Shaping a nanobody against a PepSY domain

A surface that places charged side chains beside nonpolar ones poses a double chemical problem. Covering the nonpolar part is favorable, but covering a charge strips away its water, and the binder must pay for that with polar partners. The site considered here, on a PepSY domain-containing protein from Alphaproteobacteria, mixes lysine and aspartate with leucine and alanine across helices and loops. All structures and outcomes that follow come from computation, and none has been measured.

The target sequence is: MDVDKAIALVSAAGIELTDRRRNGNDDGWSLSFSNGAALEVGDDGKVSASGKGAEAVASLLGLQAKPAGG

The starting nanobody is: QVQLVESGGGLVQAGGSLRLSCAASGSSFSTPVAGWYRQAPGKERELVAAINPVGFTVYADSVKGRFTISRDNAKNTVYLQMNSLKPEDTAVYYCNFDPFDLDSTRGPGPSYWGKGTPVTVSS

Residues are numbered sequentially along each chain, without an antibody numbering scheme. Replacements are always in the binder, and each mutant is compared with the parent sequence, the best design up to that point.

The first mutant changes F to Y at positions 56 and 100. In the binder's CDR2 loop, F56 covers target L9, A12, A13 and L60, while F100 in CDR3 rests on target G62 and L63. The mutant is a poorer predicted binder and is set aside. It has no reliable modelled placement. Burying an added hydroxyl may be costly, but either position could be responsible.

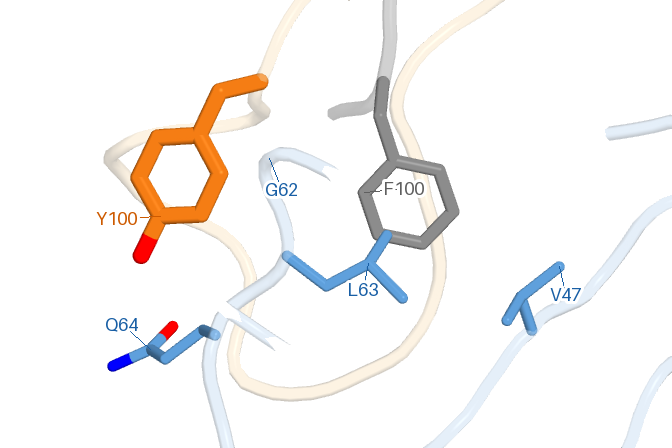
F to Y at position 100 near target V47, G62, L63 and Q64, with the old side chain gray, the new one orange and target residues blue. Each close-up shows one of several predicted models, with close polar atoms joined by dashes; a bond that most other predictions lack is treated as absent in the text.

Next come N to F at position 52 and N to R at position 96. Binder N52 hydrogen bonds to the backbone of target L60, and binder N96, in CDR3, to target K5. Predicted binding is far worse, and the mutant cannot be placed with confidence. Phenylalanine cannot supply the side-chain hydrogen bond, and arginine would probably repel the lysine.

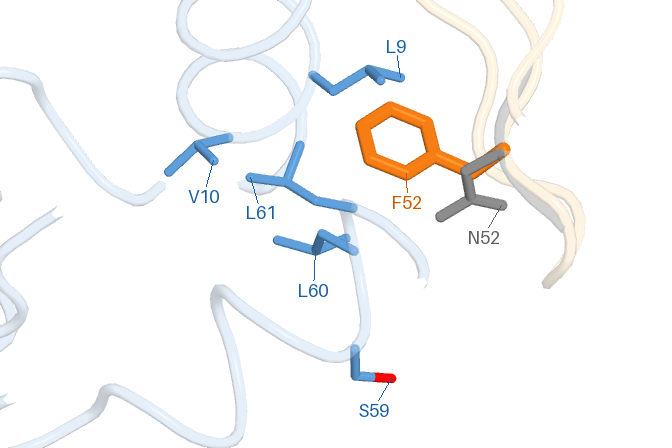
N to F at position 52, laid onto the parent pose, with target L9, V10, S59, L60 and L61.

The replacement P to N at position 53 alters a CDR2 residue that only grazes target G62. The modelled interface improves, and this mutant becomes the parent sequence. N53 lightly touches target S59 and G62, while binder N52 gains contact with target L9 and binder V33 loses contact with target L61. Removing the rigid proline may let its neighbor settle more closely.

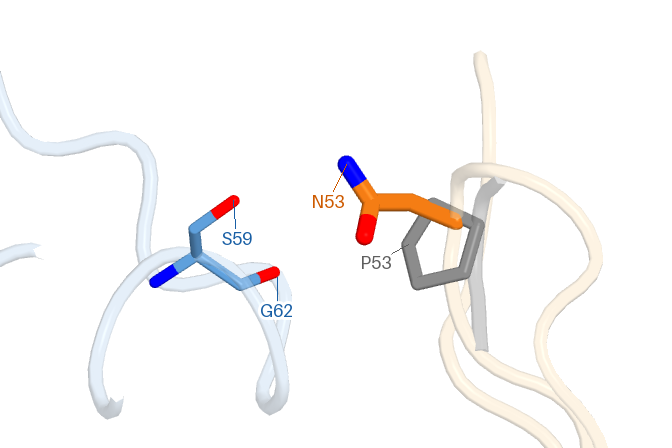
P to N at position 53, beside target S59 and G62.

In CDR3, F to L at position 100 is paired with S to T at position 104. F100 now lies against target G62 and Q64, and S104 brushes target K66. Predicted binding is about the same, so the parent sequence stays. L100 keeps only target G62, and T104 makes no lasting contact, suggesting that the ring at position 100 is dispensable.

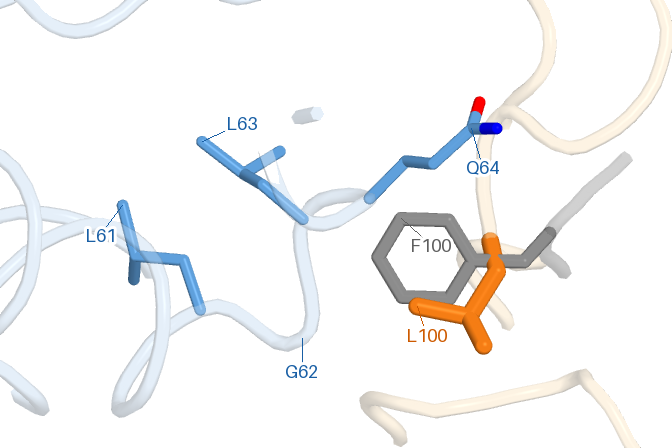
F to L at position 100, with target L61, G62, L63 and Q64.

Another mutant combines V to A at position 58, G to N at position 107 and G to L at position 109. V58, in CDR2, meets target A8, L9 and A12, whereas neither CDR3 glycine has a steady contact. This is a better predicted binder, and all three replacements are carried forward. A58 retains target A8 and L9, and the binder's framework residue L47 gains contact with target D4 and K5. The smaller side chain may let the target helix approach the framework, although N107 and L109, still without steady contacts, could act through loop shape.

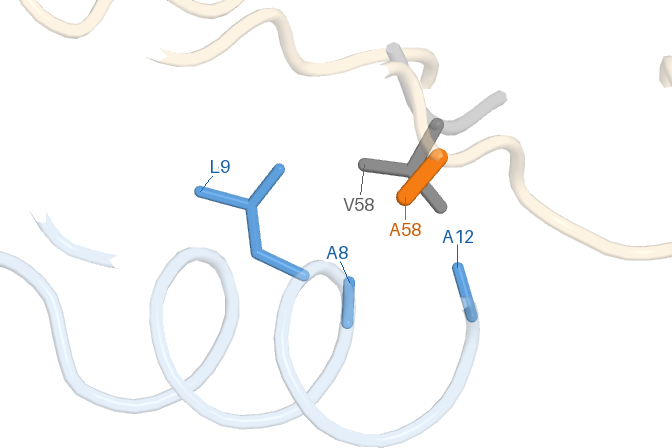
V to A at position 58, facing target A8, L9 and A12.

The change T to S at position 105 removes a methyl group from a CDR3 residue with no regular target partner. The modelled interface is about as good as before, and the parent sequence stands. S105 just reaches target Q64, as might suit a peripheral position.

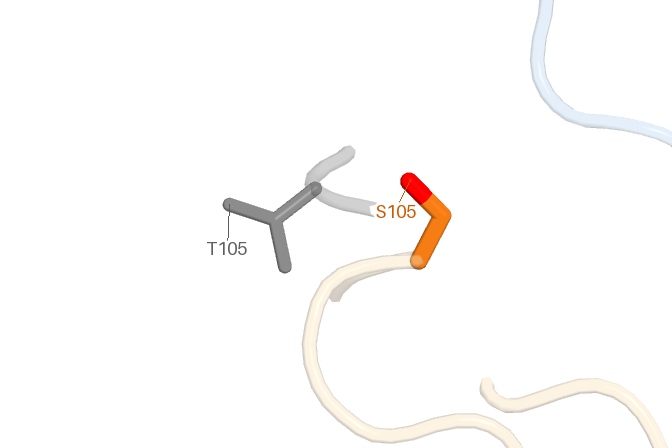
T to S at position 105, with no target residue near enough to draw.

Next door, R to S at position 106 removes a positive charge lying near target K66, itself positive. Predicted binding hardly moves, and arginine is kept. S106 skims target K46. Any repulsion relieved is presumably weak, perhaps because water screens it.

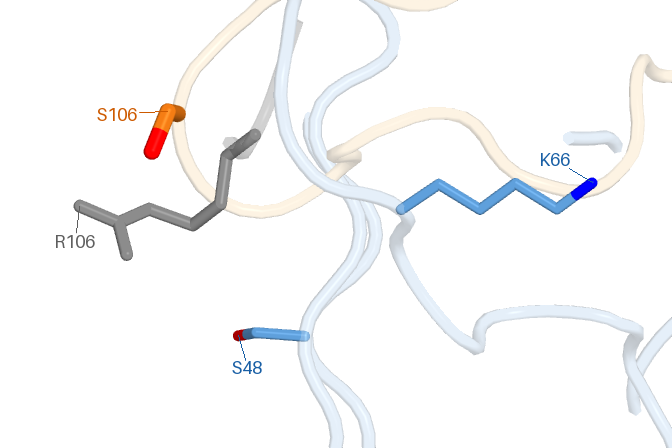
R to S at position 106, with target S48 and K66.

The following mutant carries F to R at position 56, D to S at position 98 and S to G at position 104. F56 covers the target's leucine and alanine patch, D98 in CDR3 touches target M1 and forms a salt bridge with target K5, and S104 grazes target Q64. It is predicted to bind far worse. R56 holds only target L60, S98 keeps target M1 but trades the salt bridge for a hydrogen bond, and G104 still grazes target Q64. Lost nonpolar cover and charge pairing probably outweigh new contacts from binder R106 to the target G62 backbone and from binder P108 to target V47.

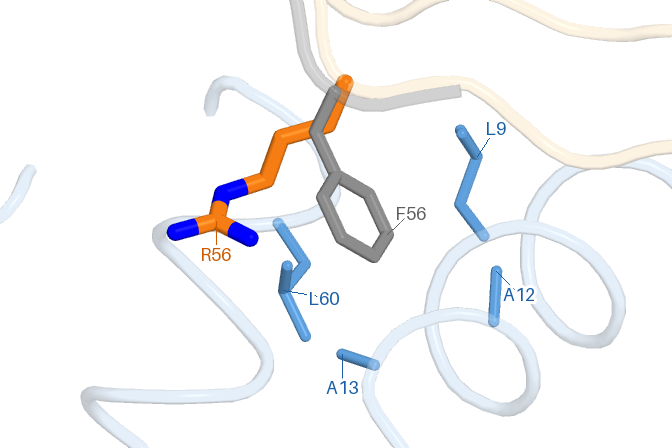
F to R at position 56, over target L9, A12, A13 and L60.

Consider next N to S at position 52 with D to Y at position 98. N52 lies against target L9 and L60 and bonds to the latter's backbone, while D98 pairs with target K5. The modelled interface deteriorates sharply, leaving no dependable pose. Serine may be too short for the backbone bond, and tyrosine puts neutral bulk where a charge had been.

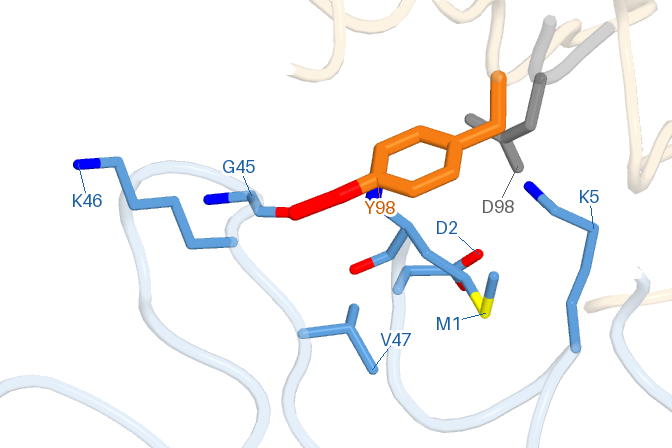
D to Y at position 98, with target M1, D2, K5, G45, K46 and V47.

On its own, N to D at position 96 puts a charge on the residue that hydrogen bonds to target K5. The mutant is predicted to bind about equally well and is not adopted. D96 forms a salt bridge with the lysine, but the backbone of binder V33 loses its hydrogen bond to it. The gain and loss may cancel.

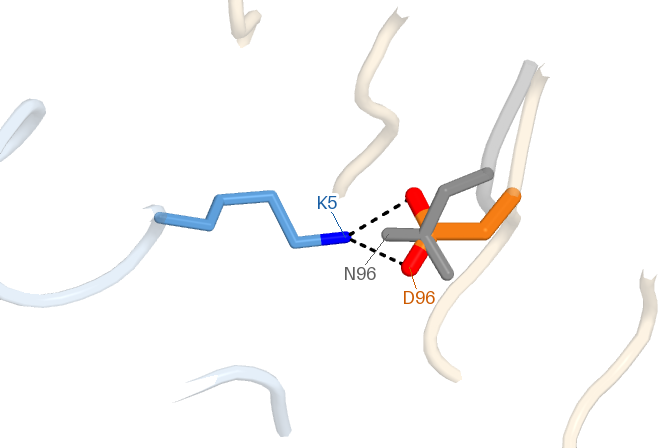
N to D at position 96, beside target K5.

The next mutant has G to A at position 35, N to P at position 52 and D to N at position 101. G35, in CDR1, scarcely meets target K5, N52 bonds to the target L60 backbone, and D101 has no steady partner. The result is a poorer predicted binder. P52 keeps target L9 but loses L60, while A35 and N101 make only glancing contacts. Binder P32, V33 and Y37 gain some packing, but binder L47 and A50 lose some, and V33 loses its bond to target K5. The missing hydrogen bonds are a plausible cause.

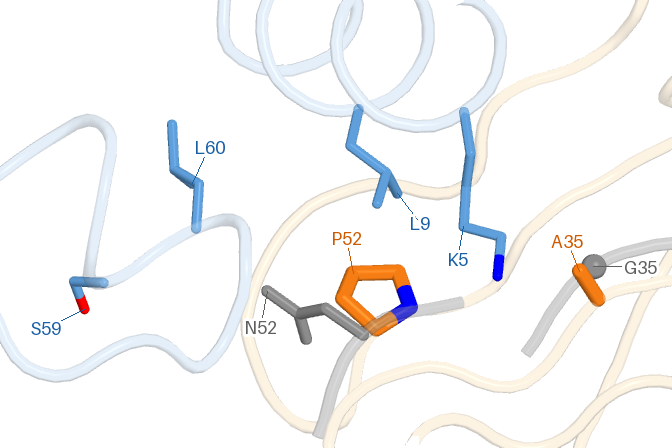
N to P at position 52 and G to A at position 35, with target K5, L9, S59 and L60.

G to Q at position 35 now accompanies F to G at position 56 and D to L at position 98. G35 borders target K5, F56 covers the nonpolar patch, and D98 supplies the salt bridge. Predicted binding falls steeply, and no trustworthy pose emerges. Glycine would leave the patch uncovered, leucine cannot balance the lysine, and glutamine may crowd it.

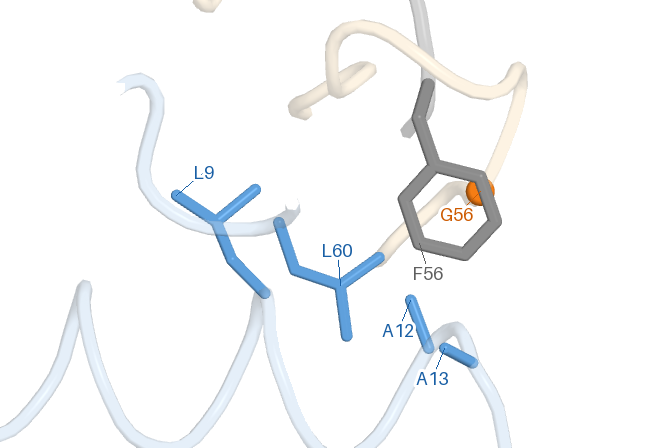
F to G at position 56, with target L9, A12, A13 and L60.

A further mutant joins A to Y at position 34 with F to P at position 56. A34, in CDR1, is marginal to target K5, while F56 spans target L9, A12, A13 and L60. This is a far poorer predicted binder. Y34 remains marginal, and P56 reaches only target A12 and L60. Proline may cover the patch too poorly or distort the loop, despite new contacts from binder T31 to target G62 and from binder F100 to target M1.

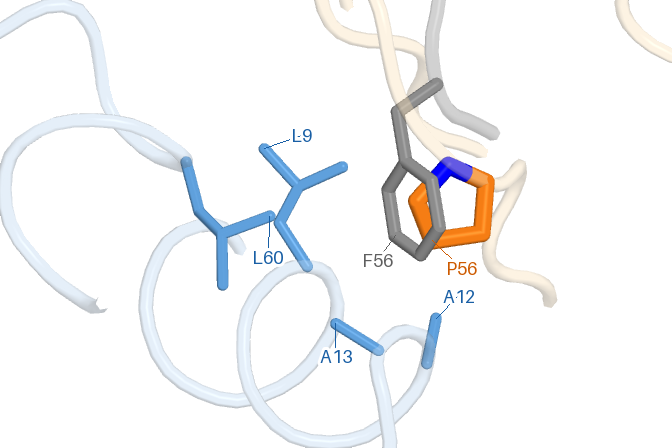
F to P at position 56, with target L9, A12, A13 and L60.

N to E at position 52 and R to Y at position 106 alter, respectively, the partner of the target L60 backbone and the charge near target K66. The modelled interface deteriorates greatly. E52 still touches target L9 and L60 but makes no backbone bond, Y106 brushes target L63 and Q64, and binder V33 loses its bond to target K5. A likely explanation is that glutamate cannot donate a hydrogen bond and brings charge against leucines.

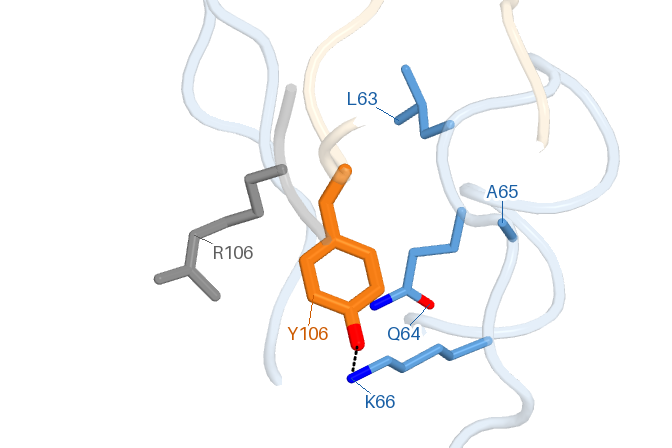
R to Y at position 106, with the parent laid onto the new pose, near target L63, Q64, A65 and K66.

A to Q at position 34 and F to L at position 56 revisit the edge of target K5 and the nonpolar patch. Predicted binding is essentially unchanged, and the parent sequence remains. Q34 stays marginal, and L56 rests on target A12 and A13. Binder V33 picks up target L9 and binder P32 meets target G62, perhaps offsetting the loss of the V33 backbone bond and of packing against target D4 and L60. An aromatic ring appears unnecessary at position 56.

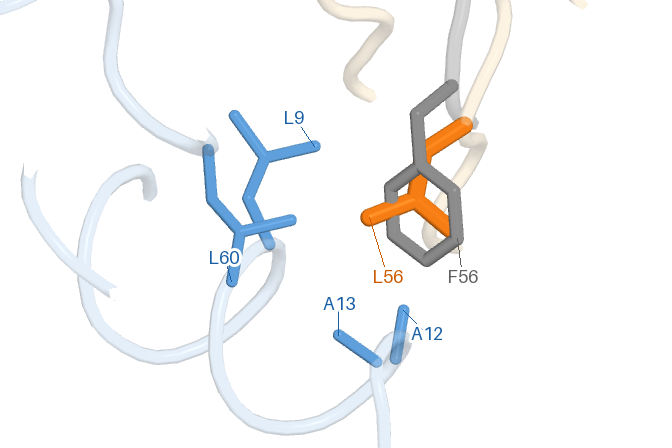
F to L at position 56, with target L9, A12, A13 and L60.

Within CDR2, I to V at position 51, N to M at position 52 and F to W at position 56 are made together. I51 grazes target L9, N52 bonds to target L60, and F56 covers the adjoining patch. The mutant is predicted to bind much worse, and its placement is uncertain. Methionine lacks the amide's hydrogen bond donor, and tryptophan may be too large.

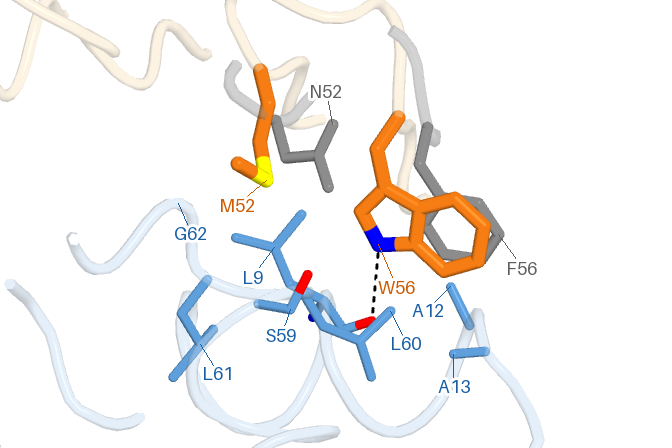
N to M at position 52 and F to W at position 56, with target L9, A12, A13 and S59 through G62.

The single replacement D to K at position 98 reverses the charge that sits against target M1 and pairs with target K5. Predicted binding is far worse, with no credible pose. Attraction to the target lysine has presumably become repulsion, and here the effect belongs to position 98 alone.

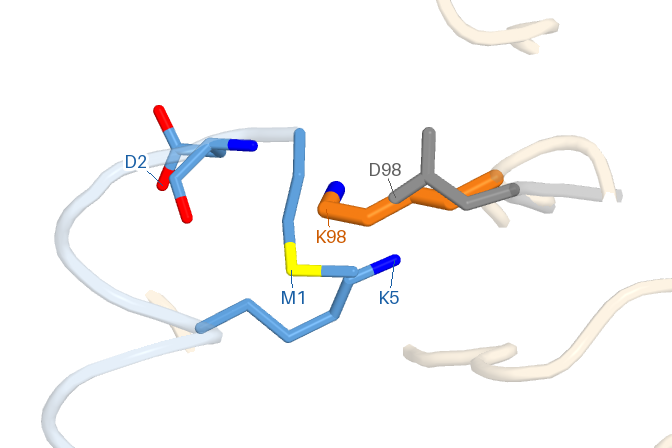
D to K at position 98, laid onto the parent pose, with target M1, D2 and K5.

Another combination is V to P at position 33, G to L at position 35 and P to G at position 108. V33 touches target M1 and K5 and bonds to the lysine through its backbone, while G35 and P108 lightly meet target K5 and K46, respectively. The modelled interface deteriorates severely, and no new contacts can be assigned with confidence. Proline may reshape CDR1, and leucine may take up space that the lysine needs.

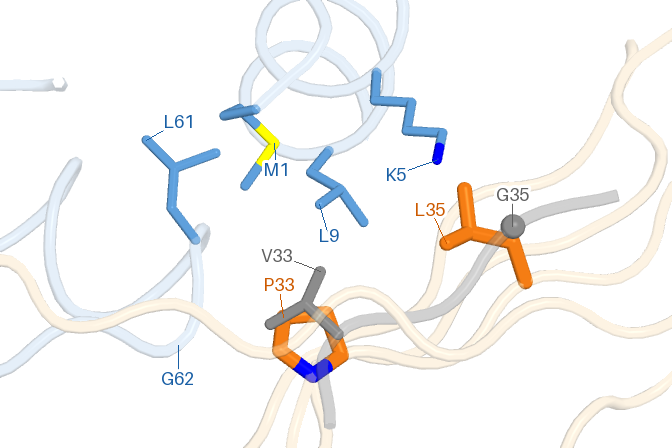
V to P at position 33 and G to L at position 35, with target M1, K5, L9, L61 and G62.

P to A at position 32 is then paired with F to L at position 56. P32, in CDR1, has no steady contact, and F56 covers target L9, A12, A13 and L60. The mutant is predicted to bind better, and both replacements are kept. A32 brushes target L61 and G62, and L56 rests on target A12 and A13. Binder V33 gains target L9 but loses its bond to target K5, binder N52 loses packing against target L60, and binder D101 forms a backbone-to-backbone hydrogen bond with target G62. Since L56 made little difference alongside Q34, removing the proline may be what helps, although that replacement is never tested alone.

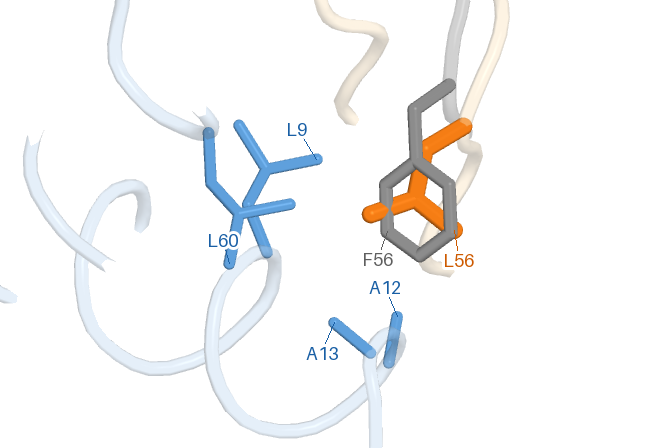
F to L at position 56, facing target L9, A12, A13 and L60.

This mutant is the best design overall, carrying A32, N53, L56, A58, N107 and L109. It is a far better predicted binder than the starting nanobody, although its interface is modelled with only moderate confidence.

Its sequence is: QVQLVESGGGLVQAGGSLRLSCAASGSSFSTAVAGWYRQAPGKERELVAAINNVGLTAYADSVKGRFTISRDNAKNTVYLQMNSLKPEDTAVYYCNFDPFDLDSTRNPLPSYWGKGTPVTVSS

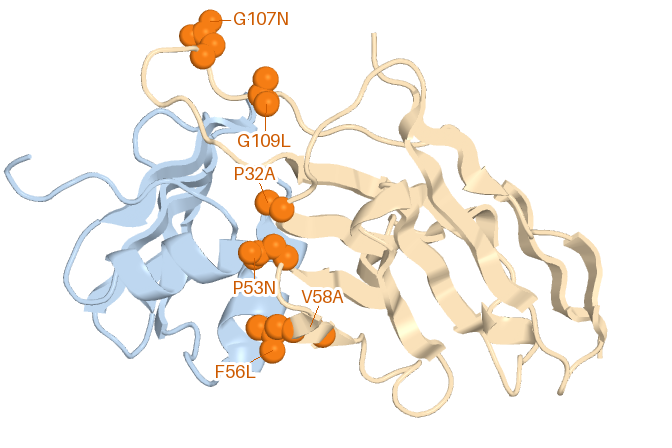
The whole final complex, with the target pale blue, the binder pale orange and side chains that differ from the start as orange spheres.

The predictions favor a binder that gives target K5 polar partners: a negative aspartate at position 98, and asparagine or aspartate at position 96. They also favor asparagine at position 52, bonded to the target L60 backbone. Every mutant that replaces it fares worse, though each carries other changes too. Binder Y37 adds a hydrogen bond to target D2, but is never varied.

Along the target helix bearing A8, L9, A12 and A13, the preference is for nonpolar cover from binder V33 and A50, leucine or phenylalanine at position 56, and a small side chain at position 58. Phenylalanine or leucine serves at position 100, removing proline at position 53 and perhaps 32 helps, and positions 104 to 106 tolerate small polar residues. The clearest thing to avoid is positive charge facing target K5. The combined replacements also argue against neutralizing position 98, enlarging position 35, and putting a polar, charged or oversized residue, glycine or proline at position 56.